# Side-chain swaps in a minibinder against a bacterial lysozyme

This site on a bacterial lysozyme poses a problem of mixed chemistry. Its helices and adjoining loops expose leucine, isoleucine and phenylalanine side chains among polar and charged groups, so a binder must cover greasy surface while compensating any polar atoms it removes from water. The starting design is an 89-residue helical minibinder.

Target sequence: MEKLKQQLTNHEGVELMPYLCTSGELTIGVGRNLARRGITAQEADFMLENDIALFTELVTNSIDTSQCNEPRLAVLINMAFNLGITGLLKFKNTLHAVEFGQYDLAAAEMLNSKWASQVGDRATQLSLQMETGLWQGVSTKECN

Starting binder sequence: MSEQLERMIDRVAEAIEDPNATAEEIEELIVAAVEEAYRDPENSPIAQELIKAVVEDDDGNDGDGGDSEEDKRSRLPLRLRAIIKKLRQ

Backbone model:
């Protein structure tokens, strides 16, 4: 199968940005027709795992998160995922409060933003998670 | 520096010279380059320089941005040119 991978890669090329194939359909990667085939759940999960790792590095290298527990760190990562790292870093009052362990203030400042108005319940849930330091809106899939 | 990161930096360089590019469009290109740079730990200093260029002049309320689009356009290209020049040495 290694030779087939090489052959297909040679024939199809590798495109890391979306493009239109000769029949006008949105395509990416090694000839993956998104319009007809999309991506699989496994591929989506793999992409999400990679993106979480990326945004974790961006956040922890840009913000002093040393006092955050896992749920609070996840708030910052979630925001960076949504806004981009530069968007998160513009939350200066929120991030100052986080760095000093003032999580009730951080939660309030998150809601005092244009972002909170735009995303609605997402901001409310993340604000509560920041305030409490406890996961919000997640379930445990255990033994069905 | 990877080929993909070089292309993204080139797109930023083109955008800062384009009179029709908005500050928002330039920031989006920078964010993409930052994300690509962070895929290789060797490039994280590059990413931090780009982040600083975008964020340093933003002063205001959380999540609102700081400066007007016109102000961002007048200052941002100078800082970006300096960063890109260092990267291409």
């Amino acid at each position: 199968m290694e030779k087939l991978k090489q052959q297909l890669t040679n024939h199809e090329g590798v495109e890391l940005m979306p493009y239109l194939c000769t029949s006008g359909e949105l395509t990416i990667g090694v000839g993956r027709n998104l319009a007809r085939r999309g991506i699989t759940a496994q591929e989506a999960d793999f992409m999400l795992e990679n993106d979480i790792a990326l945004f974790t590095e961006l956040v922890t290298n840009s913000i002093d998160t040393s006092q955050c527990n896992e749920p609070r760190l996840a708030v910052l990562i979630n925001m960076a995922f949504n806004l981009g790292i530069t968007g998160l870093l513009k939350f200066k009052n929120t991030l100052h409060a986080v760095e000093f362990g003032q999580y009730d203030l951080a939660a309030a400042e998150m809601l005092n933003s244009k972002w909170a108005s735009q995303v609605g319940d997402r901001a409310t849930q993340l604000s509560l998670q920041m305030e409490t330091g406890l996961w919000q809106g997640v379930s445990t899939k255990e033994c069905n | 520096m990877s080929e993909q990161l070089e292309r993204m930096i080139d797109r930023v360089a083109e955008a800062i010279e384009d009179p029709n590019a908005t500050a928002e469009e330039i920031e989006e290109l920078i964010v993409a380059a930052v994300e690509e740079a962070y895929r290789d730990p060797e490039n994280s200093p590059i990413a931090q320089e780009l982040i600083k260029a975008v964020v340093e002049d933003d002063d205001g309320n959380d999540g609102d941005g700081g400066d007007s689009e016109e102000d961002k356009r007048s200052r941002l290209p100078l800082r970006l040119r300096a960063i890109i020049k260092k990267l291409r040495q």

All structures and binding effects here are computed, not measured. Each round applies one or more swaps to the template, meaning the best design so far. Swaps always refer to binder residues.

## 1. V31E/D62G

V31E/D62G is predicted to be beneficial for binding, relative to the starting design. In helix 2, binder V31 rests against target T86. The glutamate instead lies against target G84 and I85, and hydrogen-bonds to the backbone of I85 and T86 and to the T86 side chain. A carboxylate plausibly suits this spot, where a target loop enters a helix and backbone NH groups are available.

In the binder loop, G62 gives up the aspartate's marginal contact with target N93 and E109. The pose also shifts, removing the hydrogen bond from binder E27 to target T86 and the packing of binder E35 and I51 against target L54 and I85, respectively. Neither swap is tested alone, and both enter the template.

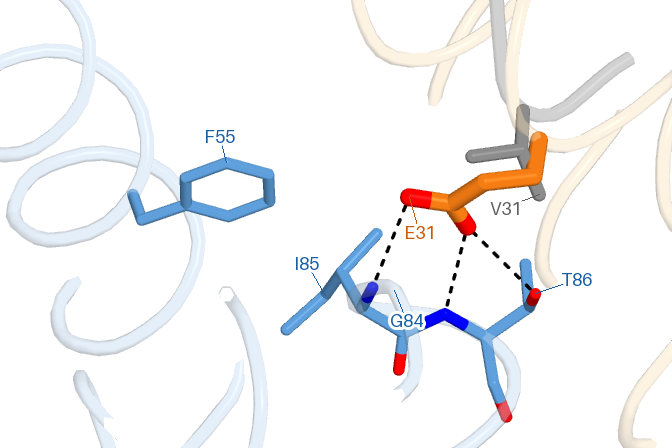
V31E beside target F55, G84, I85 and T86, with the old side chain in gray, the new one in orange and target residues in blue. Dashes in these pictures mark polar contacts in a single prediction; the description keeps to bonds found in a majority of the models.

## 2. E35Q

E35Q appears to have essentially no effect on predicted binding. Binder E35, in helix 2, contacts target F55, while the glutamine touches both L54 and F55. Elsewhere, binder V55 loses a backbone hydrogen bond to target K92. The negative charge at position 35 thus seems dispensable when side-chain length is preserved. The template keeps E35.

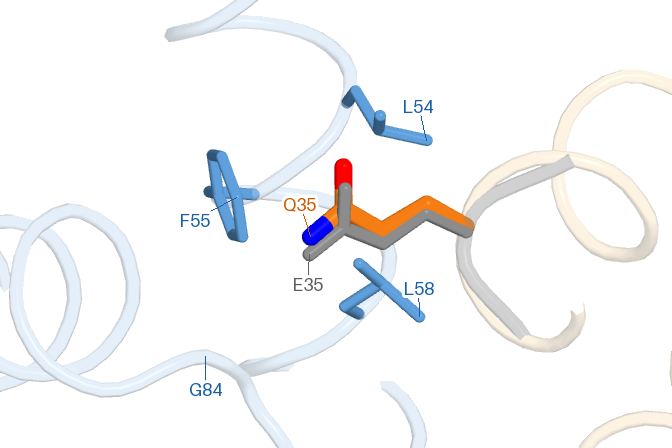
E35Q with target L54, F55, L58 and G84.

## 3. V34I/I51F

Of the template and the V34I/I51F variant, the better predicted binder is the template, by far. Binder V34 in helix 2 only grazes target L58 and I85, and binder I51 in helix 3 only grazes target T86 and L89. The variant cannot be placed reliably on the target, so its contacts are unknown. Both swaps add bulk, which may crowd the interface or the binder's own core. Neither is kept.

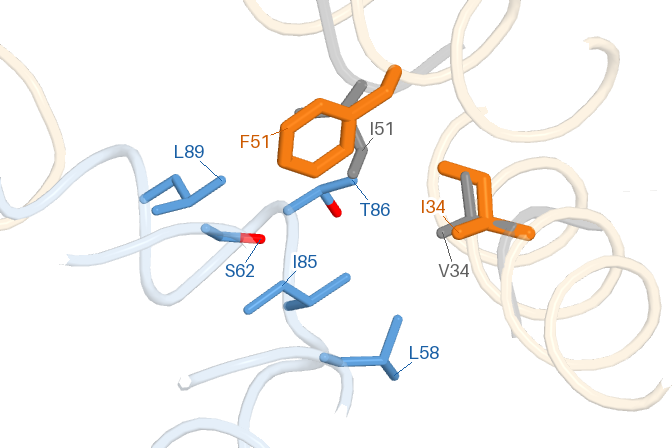
V34I/I51F with target L58, S62, I85, T86 and L89.

## 4. I51G

I51G is expected to be strongly detrimental to binding. The isoleucine's light contact with target T86 and L89 shrinks to a light contact with T86, and binder D64 comes near the like-charged target E109. So little lost contact hardly explains so large an effect. Glycine may destabilize helix 3 or leave a cavity beneath neighboring interface residues. I51 stays.

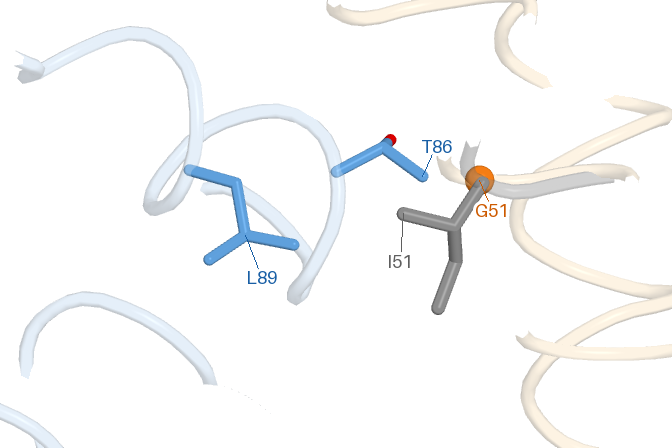
I51G with target T86 and L89.

## 5. E31L/D57E

E31L/D57E appears to impair modelled binding. Binder L31 still touches target G84, but loses the glutamate's packing against I85 and its hydrogen bonds to I85 and T86. Binder loop position 57 has no lasting target contact with either side chain. Binder E35 and I51 regain contact with target L54 and I85, respectively, but this probably cannot repay the missing hydrogen bonds. The template is unchanged.

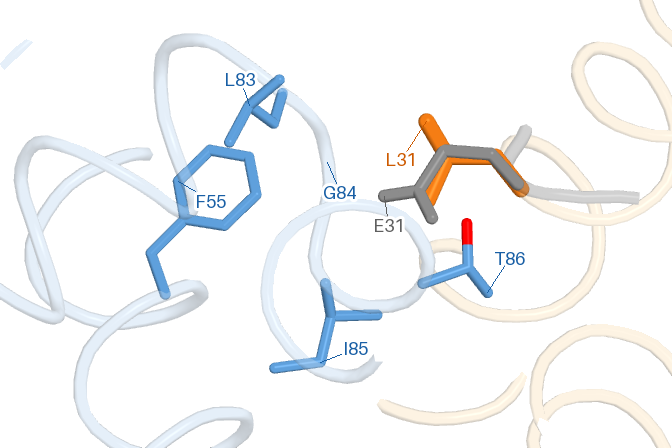
E31L with target F55, L83, G84, I85 and T86.

## 6. S44K

Between the template and the S44K variant, the prediction favors the variant. Binder S44, in helix 3, makes no persistent contact, whereas the longer, positive lysine forms a salt bridge with target E57. Binder E35 also gains packing against target L54. The gain belongs to this lone swap, most likely through the new charge pair, and K44 joins the template.

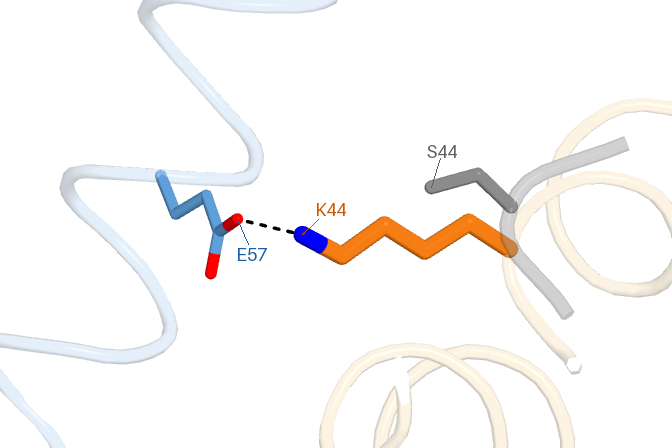
S44K with target E57.

## 7. E31L/D59Q

E31L/D59Q is predicted to be detrimental to binding, relative to the template. Leucine again keeps only the contact with target G84 and forfeits the hydrogen bonds to I85 and T86. In the binder loop, Q59 reaches target K92, which the aspartate does not, while binder Y38 loses its packing against target N61. E31L now fares worse alongside two different swaps, which points to the loss of glutamate as the shared cause. Neither swap is retained.

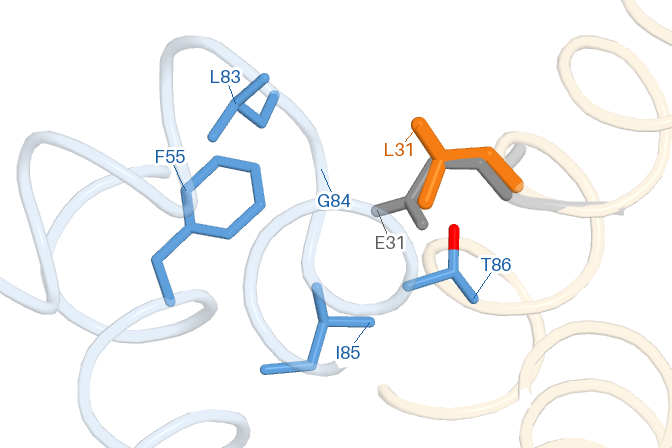
E31L beside target G84, I85 and T86, with F55 and L83 also drawn.

## 8. E27A/R81E

E27A/R81E appears to weaken computed binding. Binder E27, in helix 2, forms a salt bridge with target K90 that alanine cannot replace. Position 81, in helix 4, has no stable target contact before or after. Binder E31 shifts its packing from target I85 to T86, and binder Y38 loses packing against target N61. The broken salt bridge is the simplest explanation, although the charge reversal at position 81 may contribute. The template stands.

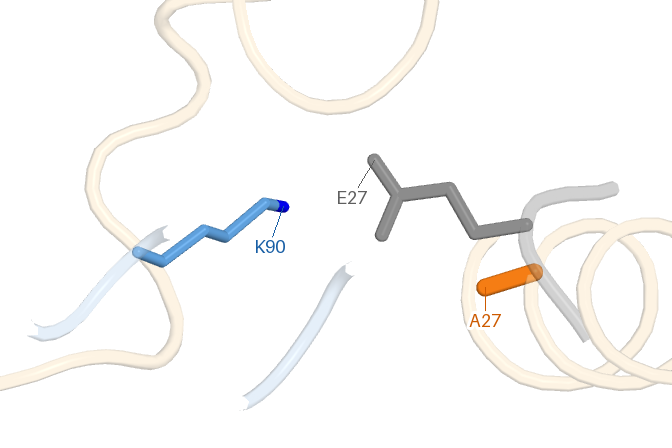
E27A with target K90.

## 9. D58E/P77Q

Of the template and the D58E/P77Q variant, the better modelled binder is the variant. In the template's loop, D58 has no settled target contact, while glutamate, longer by a methylene group, lies against target K90. Binder N61 also gains packing against target N93. Position 77, in helix 4, does not engage the target as either proline or glutamine. The added reach may help seat the loop, though an indirect effect of Q77 cannot be excluded. Both swaps are carried forward.

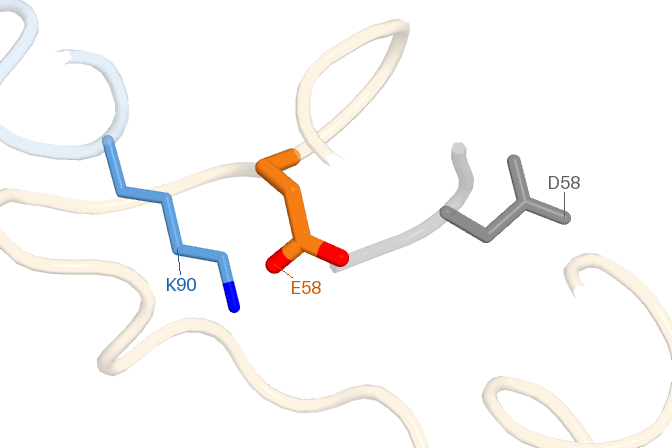
D58E with target K90, the old binder overlaid on the new pose.

## 10. G62W/G63Q

G62W/G63Q is expected to be detrimental to binding. The backbone of binder G62 hydrogen-bonds to the backbone of target K90, and tryptophan loses this without gaining another contact. Position 63 trades a glancing contact with target K90 for one with K114. Nearby, binder N61 loses its hydrogen bonds to the backbone of target K92 and N93, along with its packing against N93. Glycine permits backbone angles that other residues resist, so one or both glycines probably let the loop fit this surface. Both remain.

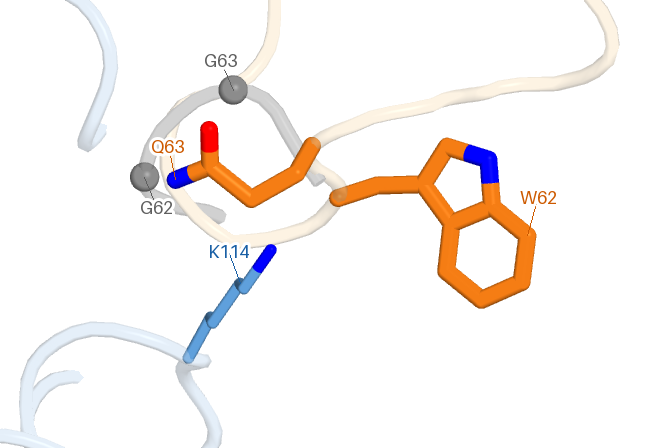
G62W/G63Q with target K114, the old binder overlaid on the new pose.

## 11. I51Y/K72F

I51Y/K72F appears to impair predicted binding severely. Binder I51 sits against target I85 in this template, whereas tyrosine contacts L89 instead. Binder E35 loses contact with target L54, and binder Y38 loses its hydrogen bond to target N61. Position 72, in helix 4, has no consistent target contact in either design. The ring at position 51 may fit poorly enough to disturb helix 2, although K72F could also affect the fold. Neither swap is kept.

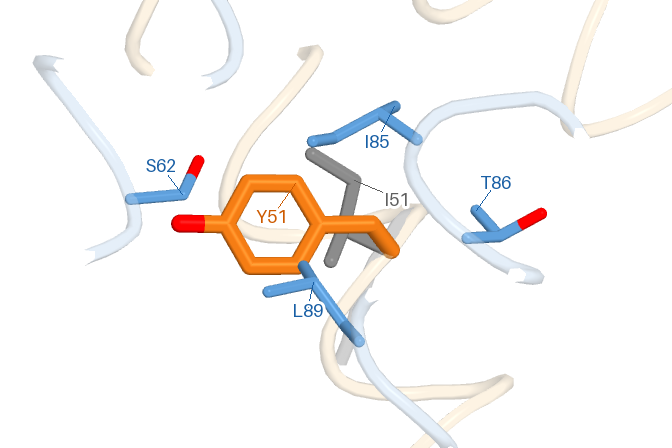
I51Y with target S62, I85, T86 and L89.

## 12. R11F/V54D

Between the template and the R11F/V54D variant, the prediction favors the template by a wide margin. In helix 1, F11 loses the arginine's faint contact with target M17. In helix 3, D54 keeps the valine's contact with target T86 and adds a salt bridge to K90, so the contacts do not explain the result. Partly burying a carboxylate may cost more than the bridge returns, or R11F may harm the binder itself. The template is unchanged.

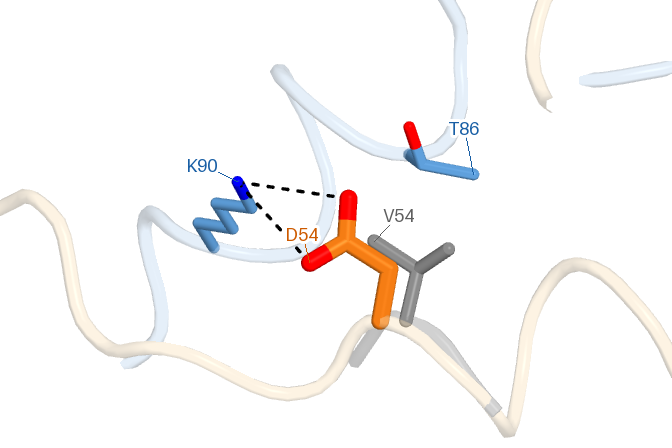
V54D with target T86 and K90.

## 13. E35D/K44G

E35D/K44G is predicted to be highly detrimental to binding. The shorter binder D35 keeps contact with target L54 but no longer reaches F55, and G44 removes the salt bridge to target E57. Binder E31 gains packing against target T86. Both swaps remove an interaction and introduce a poorer helix former, so either could account for much of the decline. Neither is adopted.

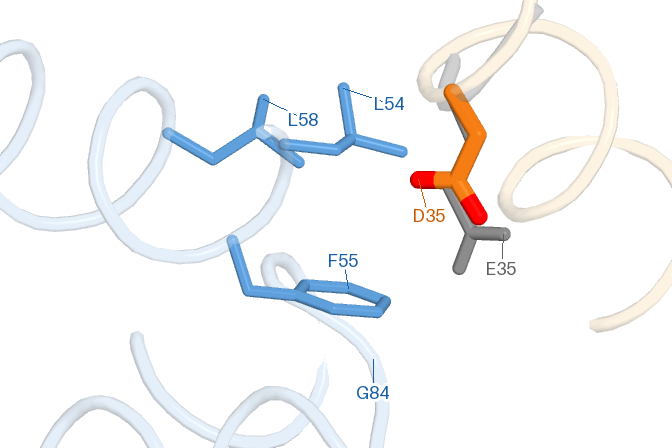
E35D with target L54, F55, L58 and G84.

## 14. K44P/V55I

K44P/V55I appears to weaken modelled binding greatly. Proline eliminates the salt bridge to target E57 and may distort helix 3. Further along that helix, I55 contacts target T86 and L89, just as valine does. Binder N61 and D64 lose hydrogen bonds to the backbone of target K92 and K114, respectively, while binder R39 gains contact with target L54. Proline is a plausible cause, but extra bulk at position 55 could also displace the loop. The template keeps K44 and V55.

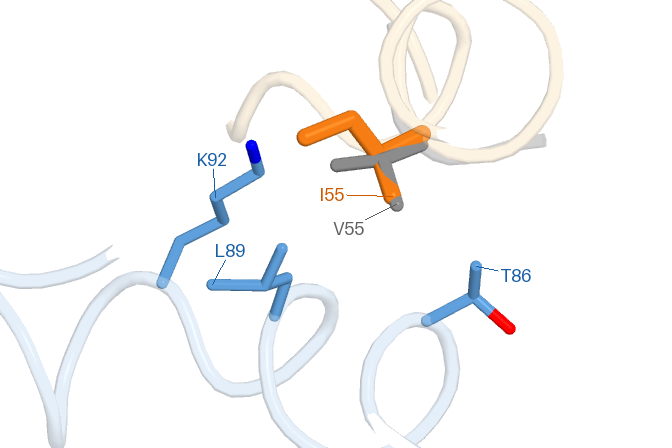
V55I with target T86, L89 and K92.

## 15. I51F/N61E

Of the template and the I51F/N61E variant, the template is by far the better predicted binder. Like tyrosine, F51 exchanges contact with target I85 for L89, and binder Y38 again loses its hydrogen bond to target N61.

The binder's own N61, in the loop, nestles against target F91 and N93 and hydrogen-bonds to the backbone of K92, N93, T94 and E109 and to the T94 side chain. Glutamate preserves much of this and adds a bond to the N93 side chain. However, it loses the backbone bonds to target K92 and E109 and lies against the like-charged E109. Both the aromatic bulk and the charge repulsion may matter, and neither swap is kept.

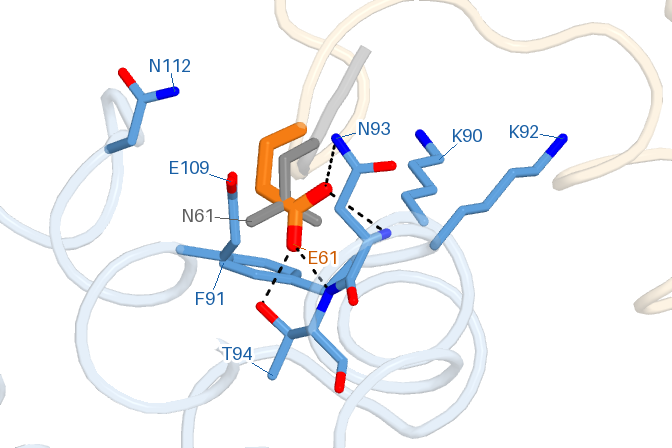
Binder N61E with target F91, K92, N93, T94 and E109 among the residues drawn.

## 16. E35W

E35W is expected to be detrimental to binding, relative to the template. Tryptophan contacts target L54 and F55, as glutamate does, so the contacts offer no clear explanation. Taken with the glutamine and aspartate variants, the result suggests that a flexible side chain of glutamate's length fits best here, despite the hydrophobic partners. E35 stays.

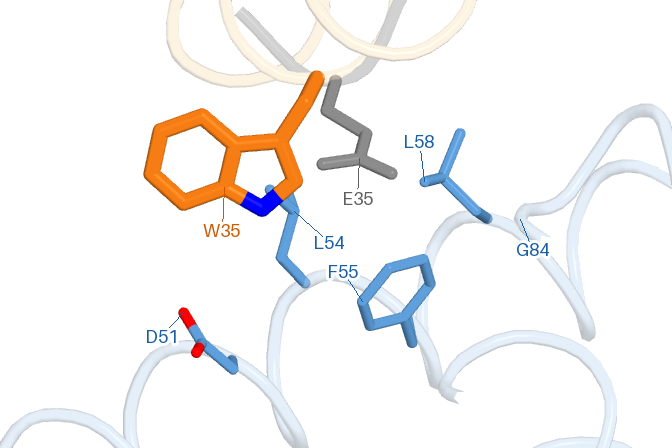
E35W with target D51, L54, F55, L58 and G84.

## 17. Y38F

Y38F appears to leave computed binding about the same. In helix 2, phenylalanine preserves the tyrosine's packing against target L54, E57, L58 and N61, but lacks the hydroxyl that bonds to target N61. Binder R39 gains contact with target L54. The ring probably supplies most of this position's contribution. The template retains Y38.

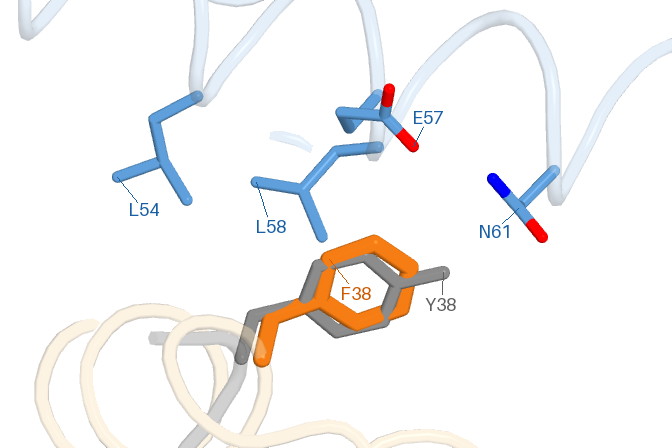
Y38F with target L54, E57, L58 and N61.

## The final design

The highest-ranked design is the template from round 9, which carries V31E/S44K/D58E/D62G/P77Q. It is predicted to bind far better than the starting design, and its interface is modelled with confidence.

Final binder sequence: MSEQLERMIDRVAEAIEDPNATAEEIEELIEAAVEEAYRDPENKPIAQELIKAVVEDEDGNGGDGGDSEEDKRSRLQLRLRAIIKKLRQ

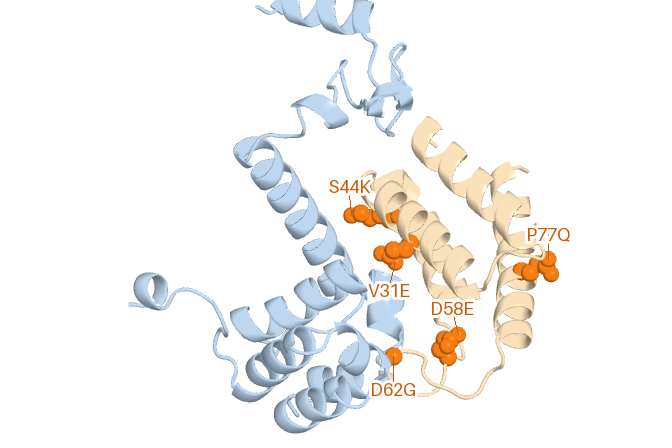
The whole final complex, with the target in pale blue, the binder in pale orange and side chains that differ from the start as orange spheres.

## What this target wants from a binder

On binder helix 2, the predictions favor a hydrogen-bond acceptor at position 31, where glutamate meets the backbone of target I85 and T86. They also favor glutamate or glutamine at position 35, lying across target L54 and F55, and accept either tyrosine or phenylalanine at position 38. Complementary charges flank these contacts, with binder E27 paired to target K90 and binder K44 to target E57.

On helix 3, the favored designs keep branched aliphatic residues, I51, V54 and V55, against target I85, T86 and L89. In the binder loop, they place E58 against target K90, the neutral amide of N61 among target backbone groups, and D64 at target K114, with glycines at positions 62 and 63.

The predictions argue most directly against glycine at binder position 51 and tryptophan at 35. Paired swaps also caution against aromatic rings at 51, leucine at 31, aspartate at 35 or 54, a negative charge at 61, larger residues in place of the loop glycines, and removal of the charges at 27 or 44. Overall, they favor compact hydrophobic packing bordered by well-placed polar groups, and give no support to adding hydrophobic bulk at the positions tried.